# Side-chain substitutions in a minibinder against a Flavobacteriales Nudix protein

The target was a Nudix hydrolase domain-containing protein from Flavobacteriales, and the sequence used may represent one domain of it.

Target sequence: MIDKINIRVYGCAVKDKKVLTLFEEYAGEPLMKFPGGGLEYGEGTLECLHREFDEELNVKVDIIEHFYTQENFLVSRFKENEQLLTIYYIVNIVDEKEFLILDPCIEKTEWIDINRLDNPFPLPIDKIVFDKLKEKFL

The binder was a 79-residue minibinder with three helices.

Starting sequence: SSNLSPKERKEIIKEAQREFQRNGGKVDLSTPKGRAEFAGRKAFVQAKADLRKQGFDPDDIKKLAKKVYEDAVVDAYLQ

Structure prediction before any mutation:
């Protein structure tokens, strides 16, 4: 029985028709995703984005606009009692010279071409978001 | 482990990460920063495994293990 909602906020940093992705290790292999994470008590989604980019990647962001909010029901893969709500924003990294991976979970980051033919994201929600990025920026 | 400010602790962590990333994701055990990063990563791996066995949510695991990592980096650097 679902008795908790876990809210996640992600930033799509777009530059020169590329979007920033990161690879987190799971079961010995990288899981490709957008930067971001769980909303904490006492913060809004914008504050969450600023915190996550600072904590993970040591950068400030300008938040350009809301982009997509998950529309379908999604259960946490790790807690059967939790549903997820994921929210995506378009962001801009203010000073790329400060870029530094601070989170040991992150093996690497990669700027990927939005115009690529394949959709490389393993998670269905991220696949939807990447397709929407193609619509917006190609 | 010490009376360092949050800013001072963050700078130690940043310097260890700068060396690590400059070295292509490899620790240099001959340097204090390399030993600190090694200690931090070892503690991180153990904390993630322990928290997963306890049934913690992945976001909680990430947050708590990152604190363990950061504390271990700072503690090892100051030794």
């Amino acid at each position: 029985m679902i008795d908790k909602i876990n809210i996640r906020v992600y930033g799509c940093a777009v530059k020169d028709k590329k979007v920033l992705t990161l690879f987190e290790e799971y079961a010995g292999e990288p899981l490709m995703k957008f930067p971001g994470g769980g909303l904490e008590y006492g913060e809004g989604t914008l504050e969450c984005l600023h915190r996550e980019f600072d904590e993970e990647l040591n950068v400030k962001v300008d938040i350009i606009e809301h982009f997509y909010t998950q529309e379908n029901f999604l259960v946490s893969r790790f807690k059967e009692n939790e549903q997820l709500l994921t929210i995506y924003y378009i962001v801009n990294i203010v000073d790329e010279k400060e870029f530094l991976i601070l989170d040991p979970c992150i093996e690497k980051t990669e700027w990927i071409d939005i115009n690529r033919l394949d959709n490389p994201f393993p998670l269905p929600i991220d696949k939807i978001v990447f397709d929407k990025l193609k619509e917006k920026f190609l | 482990s010490s009376n360092l400010s949050p800013k001072e602790r963050k700078e130690i962590i940043k310097e260890a990460q700068r060396e690590f990333q400059r070295n292509g994701g490899k620790v240099d055990l001959s340097t204090p920063k390399g030993r600190a990063e090694f200690a931090g990563r070892k503690a991180f791996v153990q904390a993630k495994a322990d928290l997963r066995k306890q049934g913690f949510d992945p976001d909680d695991i990430k947050k708590l293990a990152k604190k363990v990592y950061e504390d271990a980096v700072v503690d090892a650097y100051l030794q």

The site on the target included an acidic helical stretch (Asp54 to Glu56), charged strand residues such as Arg8 and Glu24, and a largely nonpolar loop (Leu100 to Cys105). Binder helix 1 lay along the start of that loop, helix 2 met its end, and helix 3 reached both the loop and the charged residues.

All structures and binding changes were computed for each variant, not measured. Substitutions refer to the binder, and each variant was compared with the parent sequence, the best design up to that point.

## Helix 1 and the approach to helix 3

The variant p.Lys10Glu/p.Phe56Thr was about as good a predicted binder as the parent sequence. Lys10, in helix 1, had formed a salt bridge with the target's Asp54, whereas glutamate, which shares that residue's charge, found no lasting partner. Loop position 56 had no persistent contact with either side chain, and binder Asp57 lost its contact with target Lys79. The salt bridge therefore seemed dispensable in this setting. Neither substitution was kept.

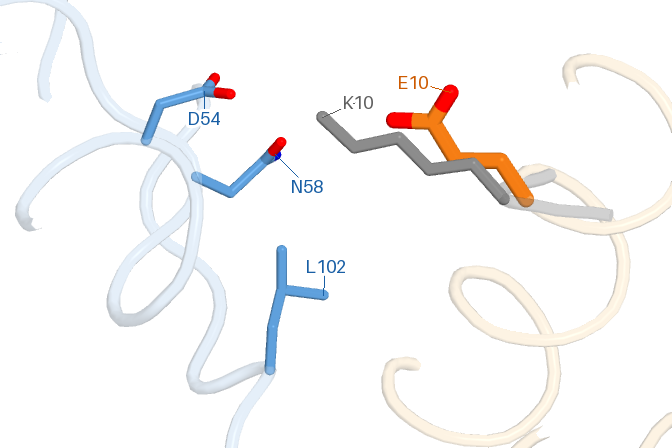
The p.Lys10Glu substitution near target Asp54, Asn58 and Leu102, with the old side chain gray, the new one orange and target residues blue. Each close-up shows one of several predicted models, with close polar atoms joined by dashes; some don't hold up in repeat predictions, and the text doesn't count them.

Predicted binding was essentially unchanged by p.Pro58Gly, which was not retained. At the start of helix 3, neither the rigid proline nor the flexible glycine held a stable contact with the target.

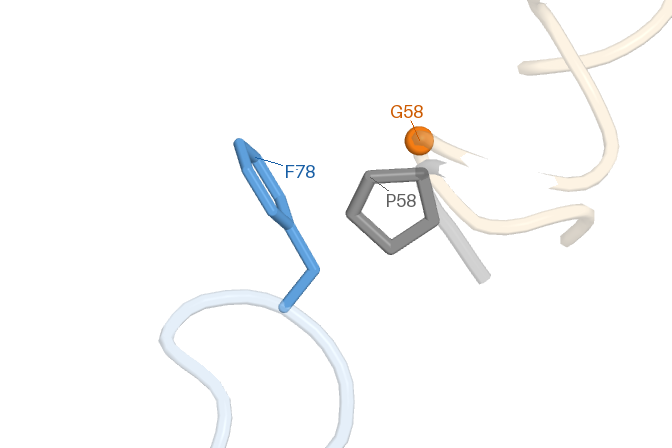
The p.Pro58Gly substitution near target Phe78.

The p.Asp60Asn substitution was expected neither to help nor to hurt, and Asp60 stayed. It removed a negative charge from a helix 3 position that did not consistently engage the target in either form.

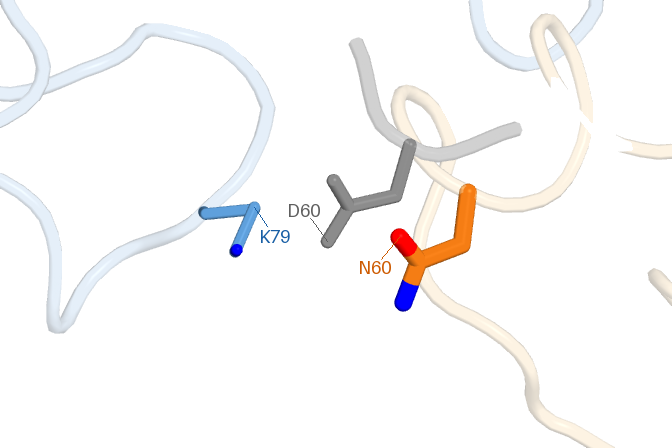
The p.Asp60Asn substitution near target Lys79.

With p.Gln21Trp, the design became a much poorer predicted binder and was discarded. Gln21, in helix 1, had rested against the target's Leu100 and Ile101 and hydrogen-bonded to the Ile101 backbone. The tryptophan variant could not be placed reliably on the target. A bulky indole may have fitted badly where a slimmer amide had approached the main chain.

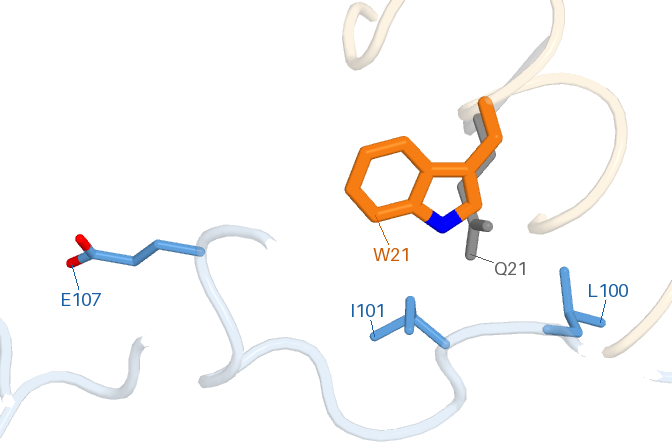
The p.Gln21Trp substitution near target Leu100, Ile101 and Glu107.

Introducing p.Gly55Tyr made no appreciable difference to predicted binding. Even a large aromatic side chain gained no regular target contact from this loop position, and the parent sequence stood.

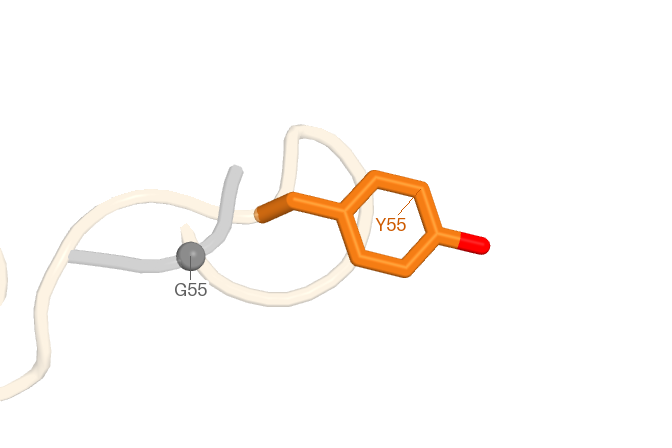
The p.Gly55Tyr substitution, with no target residue close enough to be drawn.

## Contacts with the target's Leu100 to Cys105 loop and charged surface

The pair p.Phe44Val/p.Asp57Tyr left predicted binding about level and was not adopted. In helix 2, Phe44 had covered the target's Pro104 and Cys105, while the smaller valine reached only Pro104. Binder loop residue Asp57 had touched target Lys79 and sat near the like-charged Glu82. Tyrosine removed that charge, lay against target Lys4, Lys79 and Glu82, and hydrogen-bonded to Asn81. A gain at one position may have offset a loss at the other, or both effects may have been small.

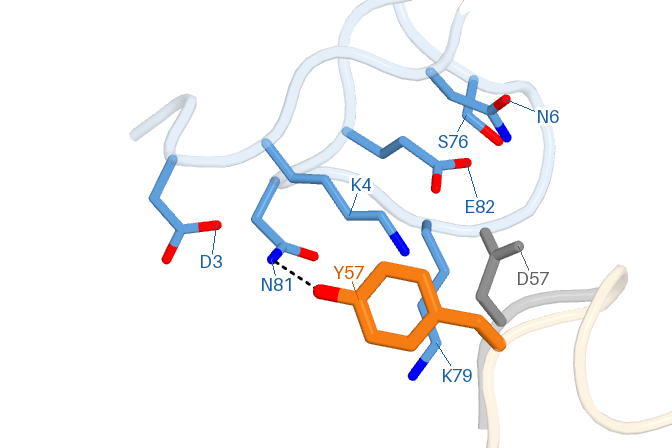
The p.Asp57Tyr substitution among target residues including Lys4, Lys79, Asn81 and Glu82.

Combining p.Gln21Phe/p.Phe44Gly was expected to hurt greatly, and the variant was dropped. No dependable binding arrangement emerged. Phenylalanine could not supply the side-chain hydrogen bond to the target's Ile101, and glycine left no side chain to cover Pro104 and Cys105. Either loss could have been responsible.

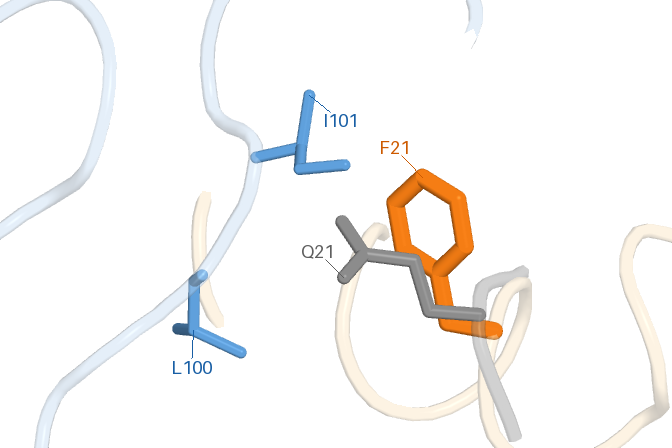
The p.Gln21Phe substitution near target Leu100 and Ile101.

The variant p.Gln21Lys/p.Asp57Ser was a far poorer predicted binder and was also set aside. Its position on the target was uncertain. Lysine brought a charge to a position that had faced the target's nonpolar Leu100 and Ile101, while serine shortened and neutralized the side chain beside target Lys79. Their effects were not separated.

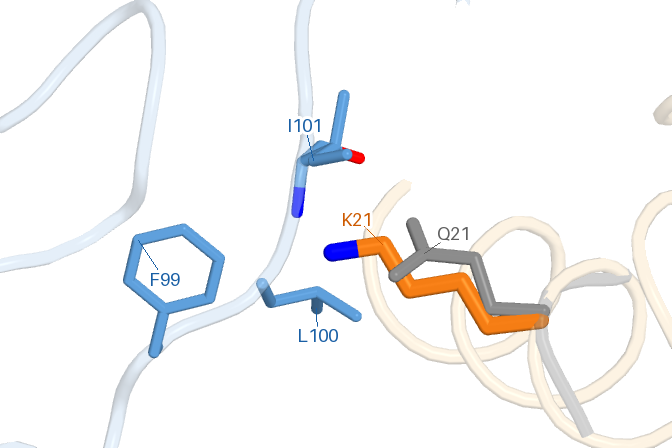
The p.Gln21Lys substitution near target Phe99, Leu100 and Ile101, with the variant laid onto the earlier design's pose.

Together, p.Gln21Leu/p.Tyr69Val were expected to hurt severely, so neither was kept. The complex again lacked a well-defined geometry. Leucine matched the nonpolar character of the target's Leu100 and Ile101 but had no amide for the backbone hydrogen bond. Valine replaced the helix 3 ring that had lain against target Pro104. The cost could not be assigned to either alone.

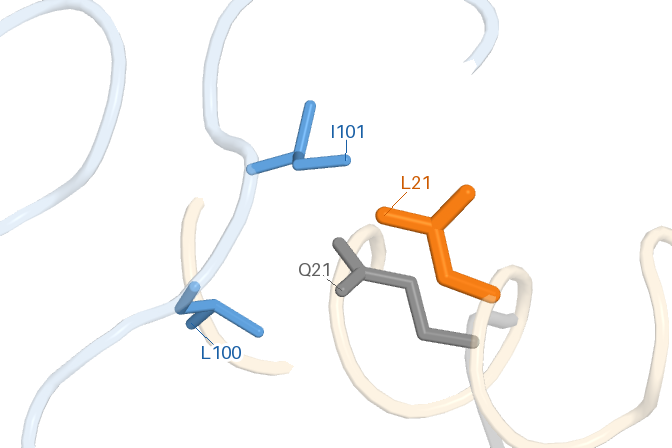
The p.Gln21Leu substitution near target Leu100 and Ile101, with the variant laid onto the earlier design's pose.

The conservative substitution p.Lys63Arg had little effect on predicted binding and was not carried forward. Lys63, in helix 3, had only grazed the target's Glu40, and arginine formed no lasting interaction despite keeping the positive charge.

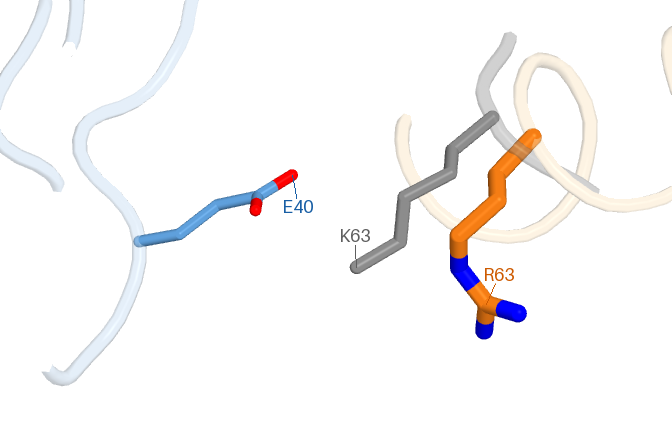
The p.Lys63Arg substitution near target Glu40.

The p.Phe44Met/p.Lys66Trp variant was a much poorer predicted binder and was rejected. It yielded no trustworthy model of the complex. A flexible chain replaced the ring over the target's Pro104 and Cys105, and a bulky neutral ring replaced the helix 3 lysine beside target Asp103. Losing a positive charge next to an acidic surface was a plausible cause, but it was not tested alone.

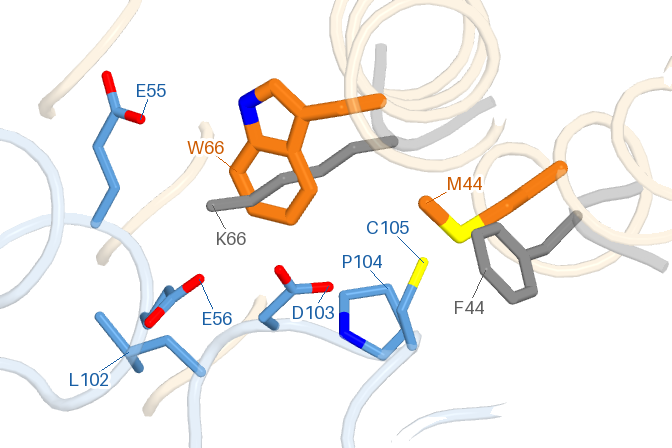
The p.Lys66Trp and p.Phe44Met substitutions near target Glu55, Glu56 and Leu102 to Cys105.

## The Asp54 edge and the surroundings of Pro104

The p.Lys10Arg substitution was expected to help, and this variant became the parent sequence. Arginine preserved the salt bridge with the target's Asp54 and added hydrogen bonds to the Asp54 backbone and to Asn58. Its guanidinium group can donate hydrogen bonds in several directions at once. Because the variant with glutamate here had changed little, the gain probably came from these added bonds more than from charge alone.

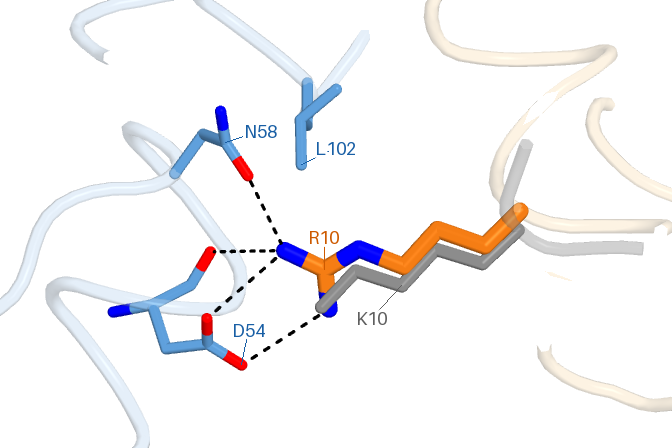
The p.Lys10Arg substitution near target Asp54, Asn58 and Leu102.

A better predicted binder resulted from p.Phe20Tyr/p.Tyr69Phe, and both substitutions were carried forward. Position 20, in helix 1, gained a hydroxyl but remained without a consistent target contact. Position 69 lost a hydroxyl and kept its ring against the target's Pro104. The contacts did not explain the improvement, and neither substitution could be credited separately.

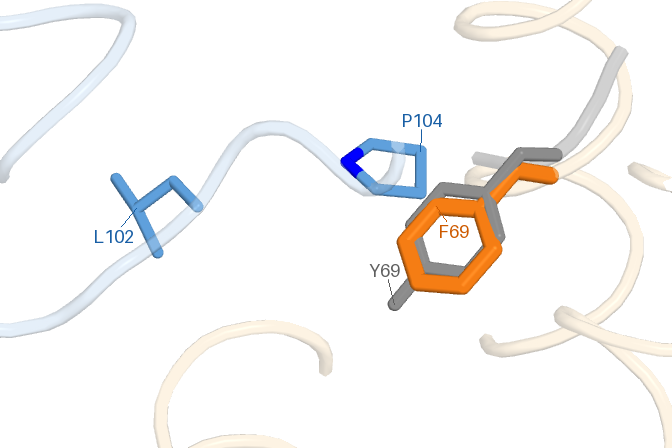
The p.Tyr69Phe substitution near target Leu102 and Pro104.

The loop substitution p.Val27Pro was expected to hurt greatly and was not kept. Val27 had no persistent contact with the target, yet the variant could not be positioned with any certainty. Proline restricts the backbone and lacks an amide hydrogen, so it may have distorted the connection between helices 1 and 2.

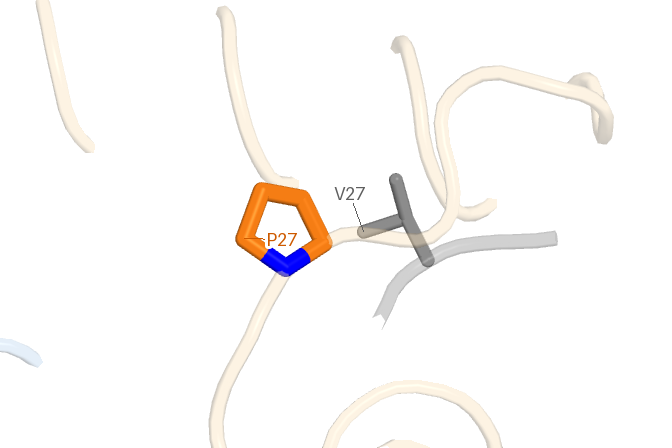
The p.Val27Pro substitution, with no target residue close enough to be drawn.

The variant p.Gln21Ile/p.Phe44His was a better predicted binder and became the new parent sequence. Isoleucine gave up the hydrogen bond to the target's Ile101 backbone and only brushed Leu100 and Ile101. Histidine, like phenylalanine, lay against target Pro104 and Cys105. Elsewhere, binder Asp59 lost a salt bridge with target Lys79. These changes offered no clear reason for the gain, but showed that Gln21 was replaceable in this background. In the resulting model, binder Gln17 had a hydrogen bond to the Ile101 backbone, which may have made the loss tolerable.

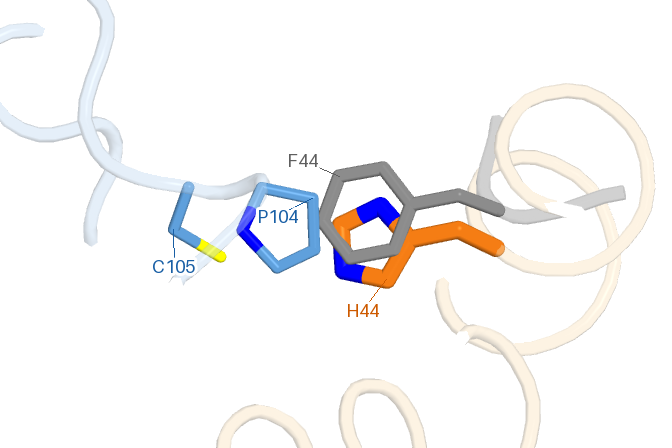
The p.Phe44His substitution near target Pro104 and Cys105.

## Contacts spanning the three helices

The p.Gln17Gly/p.Lys63Tyr pair produced a far poorer predicted binder and was discarded. Gln17 had contacted the target's Leu100 and Ile101 as well as bonding to the backbone, whereas glycine made only marginal contact with Leu102. Lys63, which in this parent sequence formed a salt bridge with target Glu40, gave way to a tyrosine with no stable partner. The binder shifted: Arg10 lost both of its added hydrogen bonds, and Lys14 left target Leu100 and paired with Asp54. New contacts from binder Arg18 to target Asn58 and from binder Ile21 to target Leu100 evidently did not compensate. Glycine may also have weakened helix 1, although neither substitution was isolated.

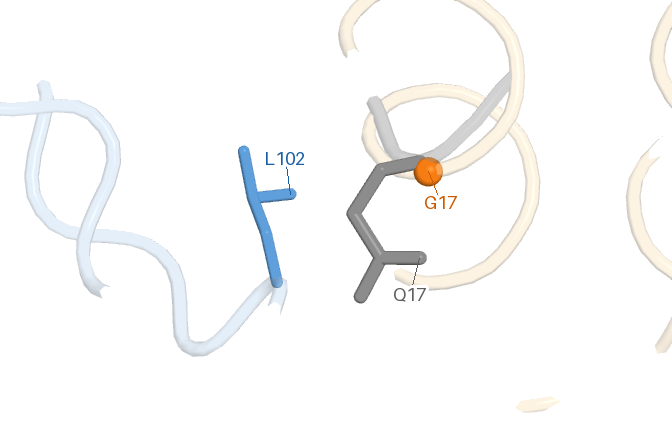
The p.Gln17Gly substitution near target Leu102, with the old binder laid onto the new pose.

On its own, p.Phe69Met was expected to hurt substantially, and Phe69 was retained. Methionine still touched the target's Pro104, but the binder moved. Once more, Arg10 lost its hydrogen bonds to the target's Asp54 backbone and Asn58, and binder Lys14 traded target Leu100 for Asp54, while binder Gln17 gained contact with target Leu102. A flat, rigid ring against the proline, which both tyrosine and phenylalanine provided, probably helped to fix the orientation of the whole binder.

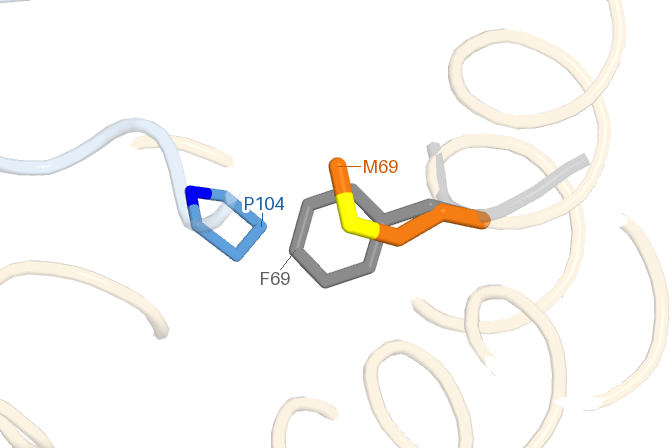
The p.Phe69Met substitution near target Pro104, with the old binder laid onto the new pose.

The reversion p.His44Phe gave a poorer predicted binder, so histidine stayed. Both rings contacted the target's Pro104 and Cys105. The loss came even though binder Arg52 gained a salt bridge with target Glu25 and binder Asp57 was no longer close to the like-charged target Glu82. This variant isolated a benefit of His44 in this background, though the contacts did not reveal its cause.

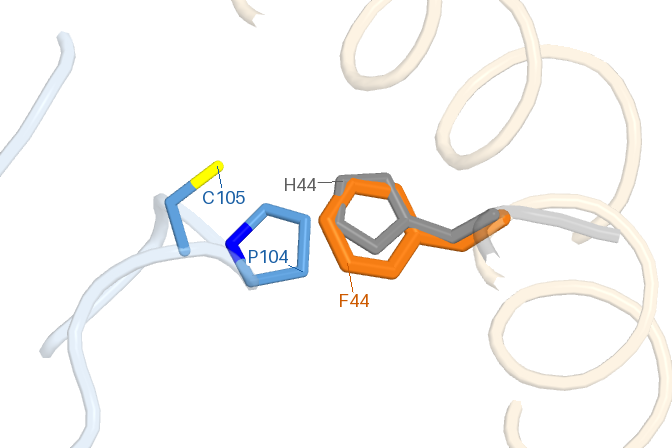
The p.His44Phe substitution near target Pro104 and Cys105.

The combination p.Arg10Lys/p.Lys62Ala was expected to hurt and was not adopted. Lysine at position 10 kept only the salt bridge with the target's Asp54. Lys62, in helix 3, had formed salt bridges with target Glu24, Glu56 and Asp103 while lying near the like-charged Lys33, and alanine reached none of them. Binder Asp59 regained its salt bridge with target Lys79. Since lysine had already been less favorable than arginine at position 10, the separate cost of removing Lys62 remained unknown.

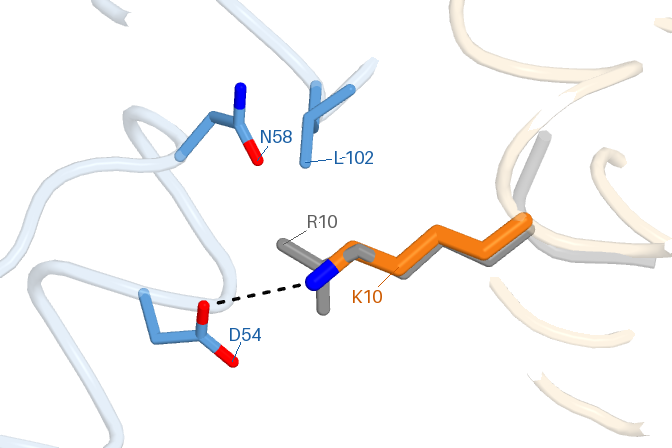
The p.Arg10Lys substitution near target Asp54, Asn58 and Leu102.

## The final design and the target's preferences

The best design carried p.Lys10Arg/p.Phe20Tyr/p.Gln21Ile/p.Phe44His/p.Tyr69Phe. It was a far better predicted binder than the starting sequence, and its interface was modelled with confidence.

Final sequence: SSNLSPKERREIIKEAQREYIRNGGKVDLSTPKGRAEFAGRKAHVQAKADLRKQGFDPDDIKKLAKKVFEDAVVDAYLQ

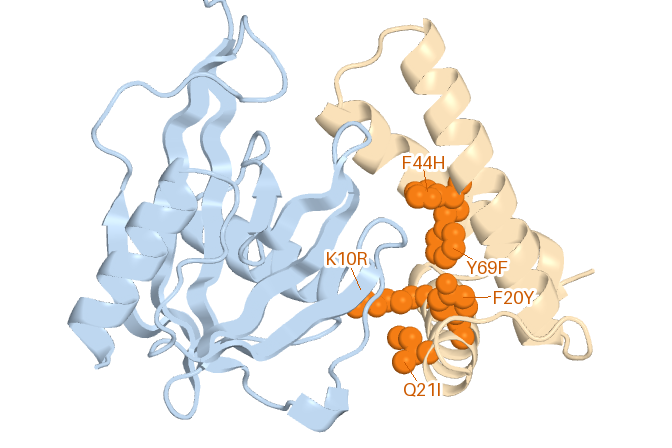
The whole final complex, with the target pale blue, the binder pale orange and side chains that differ from the start as orange spheres.

The predictions favored arginine at binder position 10, where it could engage the target's Asp54 and Asn58 together. Around target Pro104 they favored two rings: histidine over phenylalanine at position 44, and an aromatic residue over methionine at position 69. Along target Leu100 and Ile101, the favored arrangement had binder Lys14, Gln17 and Arg18 against the nonpolar side chains and a glutamine bonded to the Ile101 backbone.

Complementary charges completed the modelled interface, although their individual worth was not established. Binder Lys48 paired with target Glu25 and binder Lys63 with target Glu40, while binder Lys62 and Lys66 met the acidic patch around target Glu55, Glu56 and Asp103. Binder Asp57 and Asp59 paired with target Lys79 and Arg8, respectively.

The predictions argued against tryptophan at binder position 21, proline at 27 and methionine at 69. Paired substitutions also suggested caution about glycine at 17 or 44 and about removing the lysines of helix 3. The substitutions tried at positions 55, 56, 58 and 60 offered no predicted gain.